Design review of a minibinder for a MOSC domain-containing protein

Charged and polar side chains dominate this site on the MOSC domain-containing protein of an Actinomycetes bacterium. Water already solvates such groups well, so a binder has to make up for each interaction with water that it displaces.

Target sequence: MTHGATVTAIHLIALHGGSAAACDEVEAVAGAGLRGDRHFAVDAPPKRQLTLIAAETLEALERGGMALAPGETRRQLVTAGVDLEGLLGRRFLIGEAECRGVEPCEPCAHLERLTQCSGLMRALAHRGGIHAEILTSGTIRVRDRVVALD

Starting minibinder, 94 residues: QTLEEKAEELAERKPDIFFVEAEREGGRLVELDLFVDVERASSEDIREILELVDEAERLGVSLYLAGSEEEDDDYYSFYTDDFEESREFLRRFQ

This is the structural model for those sequences.
């Protein structure tokens, strides 16, 4: 369930390999992704349109000694209060945008190199968040609710 | 040498291109999760990973493979739990 679930942070990376920048809001475009992000493209594959990671996962990493800077996971949205893996295959609203969970967003060796955080792959395996498809365009803002639809 | 030991040994030798996670139930290996940066793997690396895939199939151990197809992705671009799809993907980089 998503009672009390919210977006706690939004991060965009304008260029591949670039640094994440925090934003208060972003335009989500159906079929394309988040405007201003390196993966934004007309008719983008569903899995390239949106990425989300749980703040709870980031907090667990920090408790385990792997504190990452904001946005260092390179996932676009940070959420609190929602089981993201439970949204796979399901529709949900984030702010004004309707989305559908697509598949797990697994960390890669490149991410571990970028962060120089040994052990990050093992800590994030199967916990790296999800990819989602944007079904209806709209604005997503920090503090917006996340609401499961089915 | 067990399947899990072979996989872990490869991951220790090639941490820049290969990571592995073993899933166990009651001490029995039930799934092997392979994470491969194929763009940086040599043909020999790919051959060793293919051997792990073949051995997992022979032993009835489930497989999950995640791999990168493009250098600039921040996450893996290919996922499969099918042995033949795993081999087809890996062979493209052999």
């Amino acid at each position: 369930m998503t009672h009390g679930a919210t977006v706690t942070a939004i991060h965009l990376i304008a260029l591949h390999g670039g640094s994440a920048a925090a934003c208060d809001e972003v335009e989500a475009v159906a079929g394309a992704g988040l405007r201003g992000d390196r993966h934004f493209a007309v008719d983008a594959p569903p899995k390239r349109q949106l990425t989300l990671i749980a703040a709870e996962t980031l907090e667990a990493l920090e408790r385990g000694g792997m504190a990452l800077a904001p946005g260092e996971t390179r996932r676009q949205l940070v959420t609190a209060g929602v089981d993201l893996e439970g949204l796979l295959g399901r529709r949900f609203l984030i702010g004004e945008a309707e989305c559908r969970g697509v598949e797990p967003c697994e960390p890669c060796a490149h991410l571990e190199r970028l962060t120089q955080c040994s052990g990050l792959m093992r800590a994030l395996a199967h916990r790296g968040g999800i990819h989602a498809e944007i079904l209806t365009s709209g604005t997503i803002r920090v503090r917006d609710r996340v609401v499961a639809l089915d | 040498q067990t399947l899990e030991e072979k996989a872990e040994e490869l991951a220790e030798r090639k941490p820049d291109i290969f990571f592995v996670e073993a899933e166990r139930e009651g001490g029995r290996l039930v799934e092997l999760d392979l994470f491969v940066d194929v763009e940086r793997a040599s043909s020999e690396d790919i051959r060793e990973i293919l051997e792990l895939v073949d051995e997992a199939e022979r032993l009835g151990v489930s497989l999950y493979l995640a791999g990168s197809e493009e250098e600039d992705d921040d996450y893996y671009s290919f996922y499969t739990d099918d042995f033949e799809e795993s081999r087809e993907f890996l062979r493209r980089f052999q």

All structures and outcomes here are computational predictions, assessed at the interface rather than measured. Each variant makes substitutions in the binder and is compared with the parent sequence, the best design up to that point. The first parent is the starting design, which has no reliable predicted position on the target.

Variant 1. Glu21Val, Tyr64Leu, Tyr75Leu and Tyr79Asp together underperform in silico. The binder's strands lose three aromatic rings, but neither design docks convincingly, so contacts cannot explain the difference.

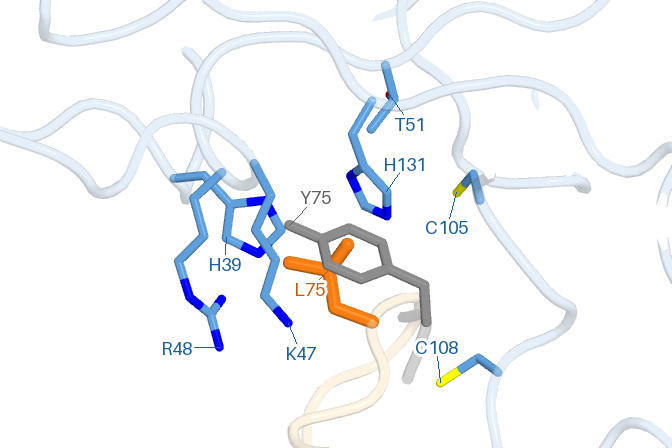
Tyr75Leu with target His39, Lys47 and Arg48, showing the old side chain in gray, the new one in orange and target residues in blue. Throughout, dashed lines are the polar contacts of just the one model drawn; the text counts only contacts that most of the models share.

Variant 2. Phe19Asp, Asp33Asn, Arg40Leu and Asp74Ser are predicted to weaken binding. They redistribute charge over three strands and a loop, and the binder's placement stays uncertain.

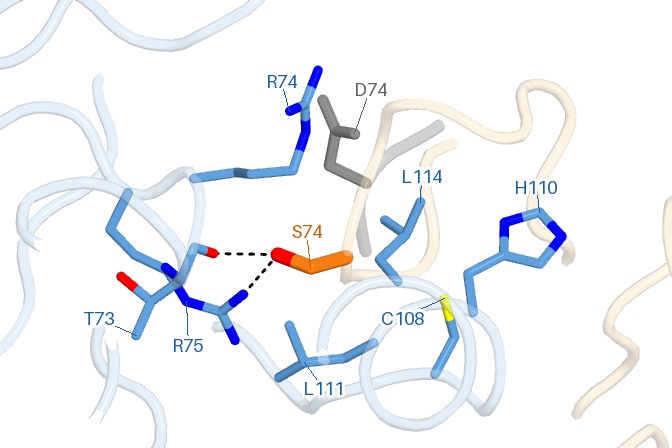
Asp74Ser with target Arg74, Arg75 and His110.

Variant 3. Phe35Pro alone underperforms in silico. Proline lacks the backbone NH used in strand pairing and may disturb the second strand, though there is no dependable complex to confirm this.

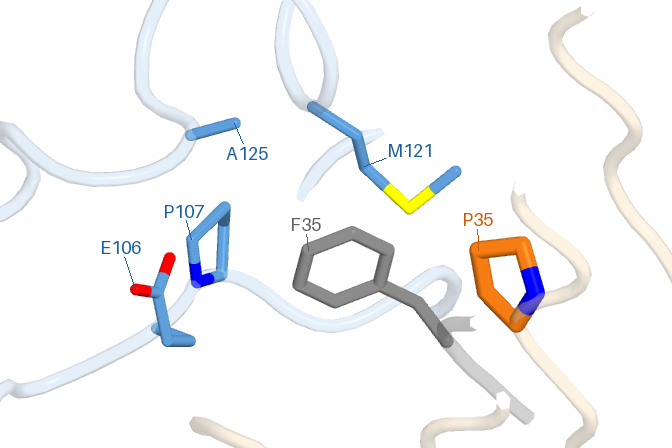
Phe35Pro with target Glu106, Pro107, Met121 and Ala125.

Variant 4. With Tyr64Asp, predicted binding weakens. A short carboxylate replaces an aromatic ring on the third strand, and the unresolved docking leaves the reason open.

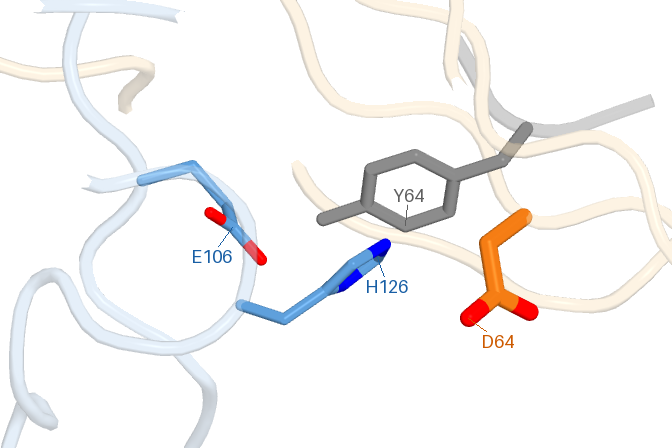
Tyr64Asp with target Glu106 and His126.

Variant 5. The combination of Phe19Tyr, Asp73Ala and Tyr75Asp underperforms in silico. It adds a hydroxyl to the first strand and moves a negative charge from a loop to the fourth strand, without yielding a trustworthy interface.

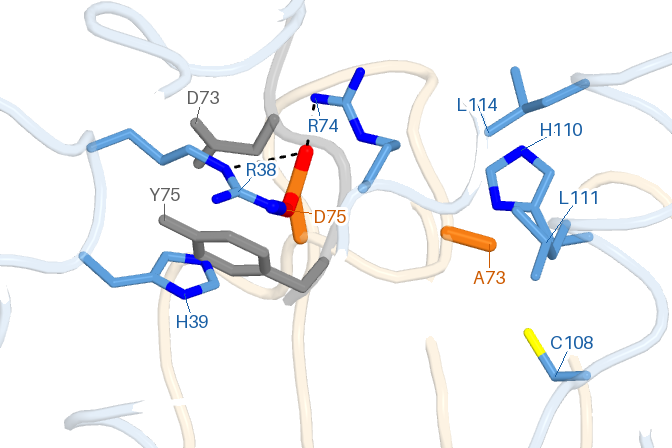
Tyr75Asp and Asp73Ala with target Arg38, His39 and His110, the parent overlaid on the variant's pose.

Variant 6. Tyr64His, Asp73Gln and Tyr75Lys are expected to weaken binding. The binder becomes less acidic and loses two tyrosines, but still cannot be placed with confidence.

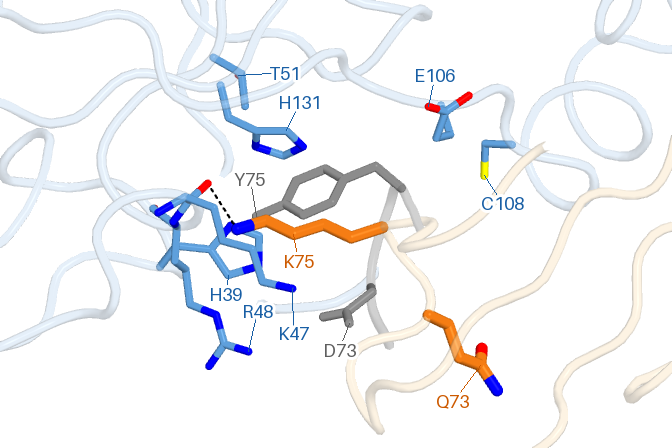
Tyr75Lys and Asp73Gln with target His39, Lys47, Arg48 and Glu106.

Variant 7. Tyr64Phe, Glu70Lys and Phe78Tyr underperform in silico. One ring loses a hydroxyl, another gains one and a charge is reversed, with no reliable contacts to interpret. The starting design remains the parent sequence.

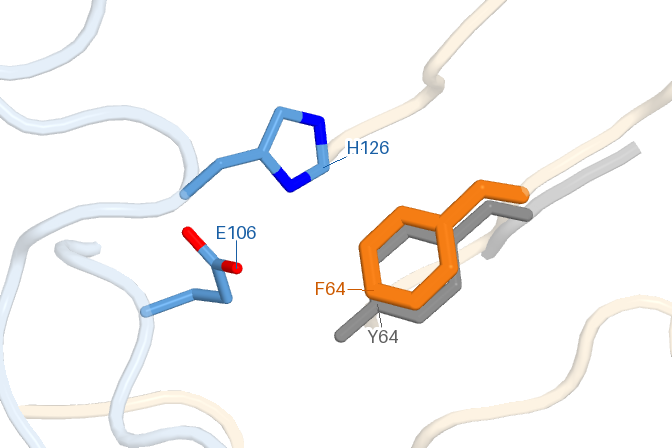
Tyr64Phe with target Glu106 and His126.

Variant 8. Tyr76Trp is predicted to strengthen binding. The binder now takes a defined position, in which this fourth-strand tryptophan hydrogen-bonds to target His39 and rests against that residue and target Thr51, Cys105 and His131. Indole offers a broader face than phenol while still donating a hydrogen bond, which plausibly anchors the strand on a partly polar patch. As the only substitution, it earns the credit and is carried forward.

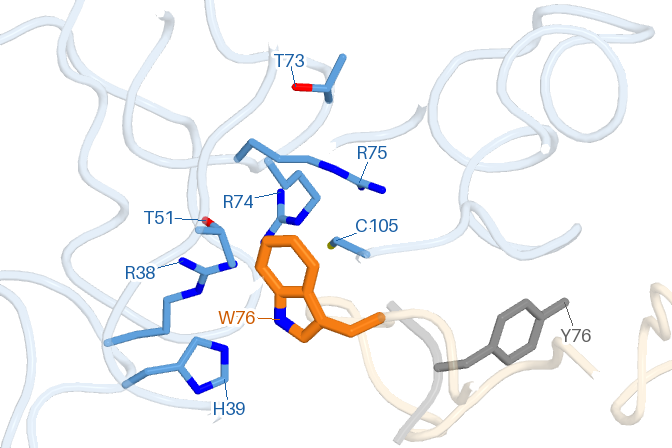
Tyr76Trp with target His39, Thr51 and Cys105.

Variant 9. Glu21Phe, Ser77Thr and Tyr79Trp underperform by a wide margin in silico. In the parent, binder Glu21 grazes target His126, binder Ser77 hydrogen-bonds to the backbone of target Glu106, and binder Tyr79 lies against target Pro104. With all three enlarged, the defined docking is lost. The contacts do not reveal why, and the parent sequence stands.

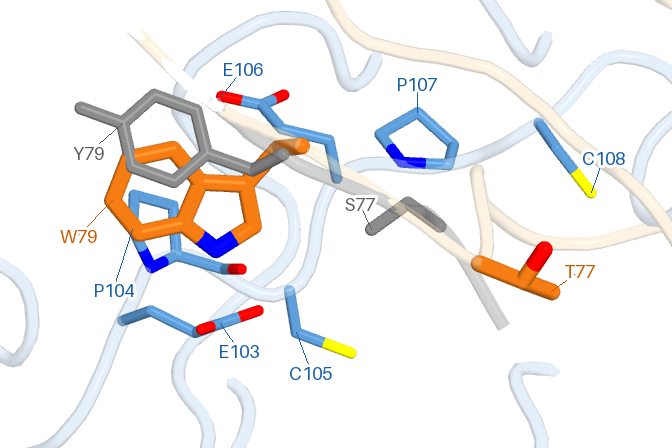
Ser77Thr and Tyr79Trp with target Pro104 and Glu106, the variant overlaid on the parent's pose.

Variant 10. Arg24Glu, Glu69Tyr and Ser77Thr outperform the parent sequence in silico. Binder Thr77 keeps serine's hydrogen bond to the target Glu106 backbone and adds one from its own backbone to target Lys47. Binder Tyr69 only brushes that lysine, where glutamate formed a salt bridge, and position 24 has no lasting contact in either form. Elsewhere, binder Trp76 gains packing against target Arg48, while binder Asp33 leaves target His126 and binder Glu39 loses its bonds to target His110 and Arg113. Threonine's preference for strands may help offset these losses, but its share is not isolated. All three substitutions are kept.

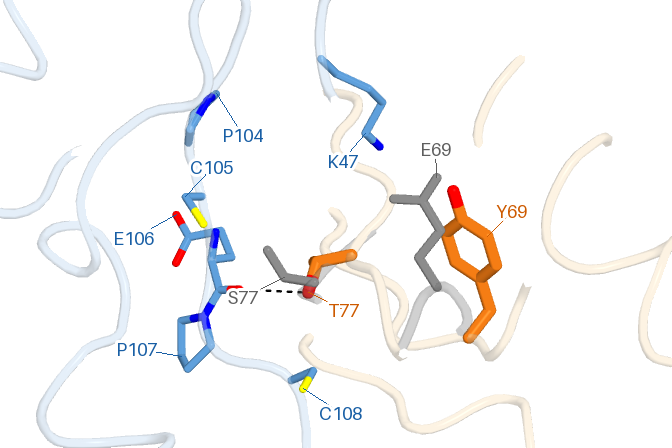
Ser77Thr and Glu69Tyr with target Lys47 and Glu106.

Variant 11. With Phe18Leu, Phe19Gln, Glu21Phe and Glu31Arg, predicted binding strengthens. Binder Phe21 gives up glutamate's salt bridge to target Arg122 and covers target Met121, Arg122 and Ala125, the patch that binder Phe19 occupies in the parent. Binder Gln19 still touches the methionine and adds a hydrogen bond to target Glu112. Moving the ring along the strand thus seems to preserve nonpolar burial while making room for a polar bond. Binder Arg31 newly reaches target His126, and position 18 stays out of steady contact. In addition, binder Phe35 shifts from target His126 to Pro107 and Met121, and the backbone of binder Asp73 hydrogen-bonds to target His16. The four substitutions go forward as a group.

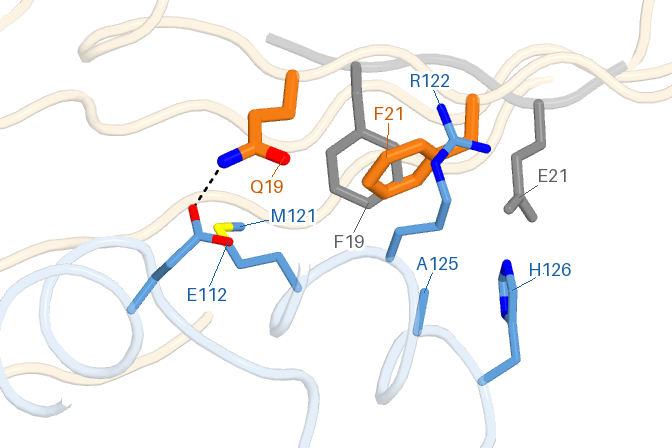
Phe19Gln and Glu21Phe with target Glu112, Met121, Arg122 and Ala125.

Variant 12. Arg40Gln, Tyr64Asp, Asp72Thr and Tyr75Gln are predicted to weaken binding greatly. Binder Tyr64 hydrogen-bonds to target Glu106 and packs against it and target His126, whereas aspartate only skims the histidine and may be repelled by the glutamate. Binder Thr72 loses aspartate's salt bridge to target Arg48, and the binder's backbone hydrogen bonds to target His16 and Lys47 also vanish. Binder Gln75 retains contact with target His110. Removing binder Arg40 relieves a like-charge pairing with target Arg113, but any benefit is outweighed, and the set is discarded.

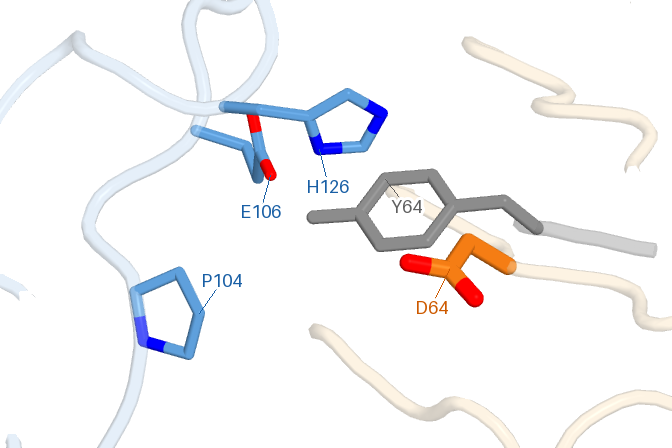
Tyr64Asp with target Pro104, Glu106 and His126.

Variant 13. Glu51Arg, Ala66Val and Tyr79Trp far outperform the parent sequence in silico. The partners are unchanged: binder position 66 meets target Glu106, binder position 79 meets target Pro104, and position 51, on the binder's second helix, has no steady contact. The larger side chains may fill these contacts more fully, and tryptophan often stacks well on proline. The gain comes despite the loss of binder Asp73's hydrogen bond to target His16, and all three substitutions are retained. Every substitution from variant 9 is now in the parent sequence, which suggests that their effects depend on the surrounding residues.

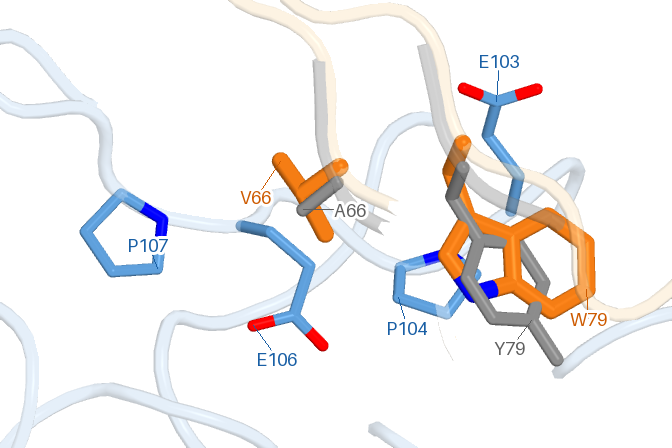
Tyr79Trp and Ala66Val with target Pro104 and Glu106.

Variant 14. Glu85Lys leaves predicted binding essentially unchanged. Neither side chain on the binder's third helix engages the target consistently, which probably explains why the charge reversal is tolerated. Binder Ser68 picks up a contact with target Ala109, but the substitution is not kept.

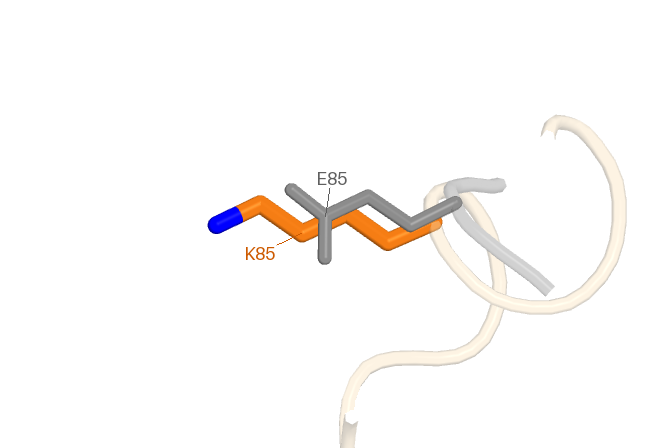
Glu85Lys, with no target residue near enough to be drawn.

Variant 15. Val66Gln, Tyr75Asp, Trp76Tyr and Trp79Tyr underperform severely in silico. The parent's side chains pack against target Glu106, His110, the His39 and Arg48 pair, and Pro104, respectively, and replacing them leaves no credible docking. Undoing Tyr76Trp is a likely contributor, given variant 8, although the four effects cannot be separated. The parent sequence is unchanged.

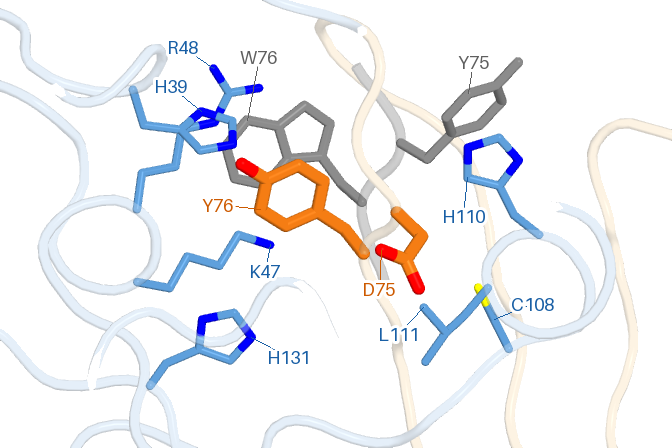
Trp76Tyr and Tyr75Asp with target His39, Arg48 and His110.

Variant 16. Glu12Arg, Ile17Val and Asp73Gly perform about as well as the parent sequence in silico. Binder positions 12 and 17 have no persistent target contact before or after. Glycine at binder position 73 reduces packing against target His16 to a glancing touch, suggesting that this contact matters little. None is adopted.

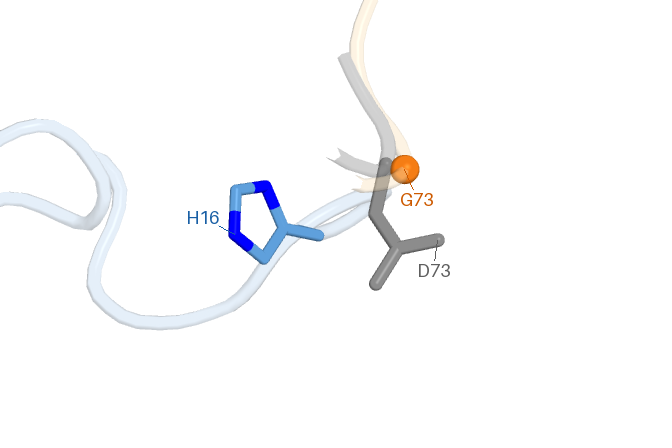
Asp73Gly with target His16.

The best design overall is variant 13, which far outperforms the start in silico and has a confidently predicted interface. It carries Phe18Leu, Phe19Gln, Glu21Phe, Arg24Glu, Glu31Arg, Glu51Arg, Ala66Val, Glu69Tyr, Tyr76Trp, Ser77Thr and Tyr79Trp.

Final sequence: QTLEEKAEELAERKPDILQVFAEEEGGRLVRLDLFVDVERASSEDIREILRLVDEAERLGVSLYLVGSYEEDDDYWTFWTDDFEESREFLRRFQ

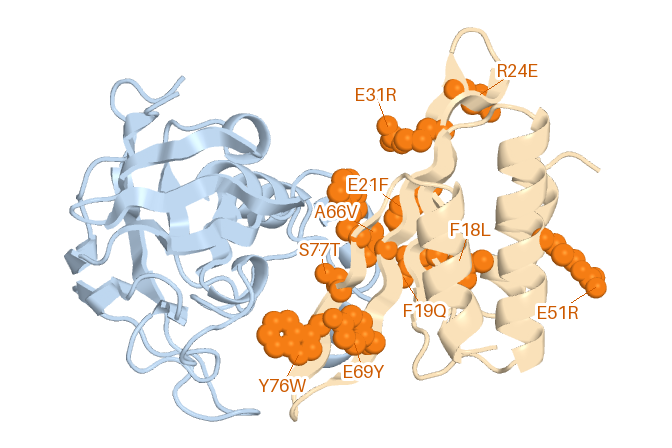
The final complex, with the target in pale blue, the binder in pale orange and side chains that differ from the start as orange spheres.

The predictions favor a binder sheet that presents large aromatic side chains among polar partners. The clearest case is tryptophan at position 76, which in the final complex lies against target His39 and Arg48. Evidence from grouped substitutions supports tryptophan at binder position 79 against target Pro104, valine at 66 against target Glu106, and threonine at 77, whose backbone bonds to target Lys47. It also supports phenylalanine at binder position 21 over target Met121, Arg122 and Ala125, with glutamine at 19 reaching target Glu112.

Around these, the favored design keeps binder Phe35 against target Pro107 and Met121, and binder Tyr64 hydrogen-bonded to target Glu106. Binder Arg31 and Asp33 hydrogen-bond to target His126. Acidic side chains answer the target's arginines, with binder Asp37 pairing with target Arg113, binder Glu71 and Asp72 with target Arg48, and binder Asp74 with target Arg38, though none of these salt bridges is tested alone.

The predictions argue against proline at binder position 35 and aspartate at 64 and, less directly, against shrinking the tryptophans or removing the acid at 72. Charge reversals at helix positions 12 and 85 appear to offer little, and a substitution that underperforms within one group may still be favored in a different parent sequence.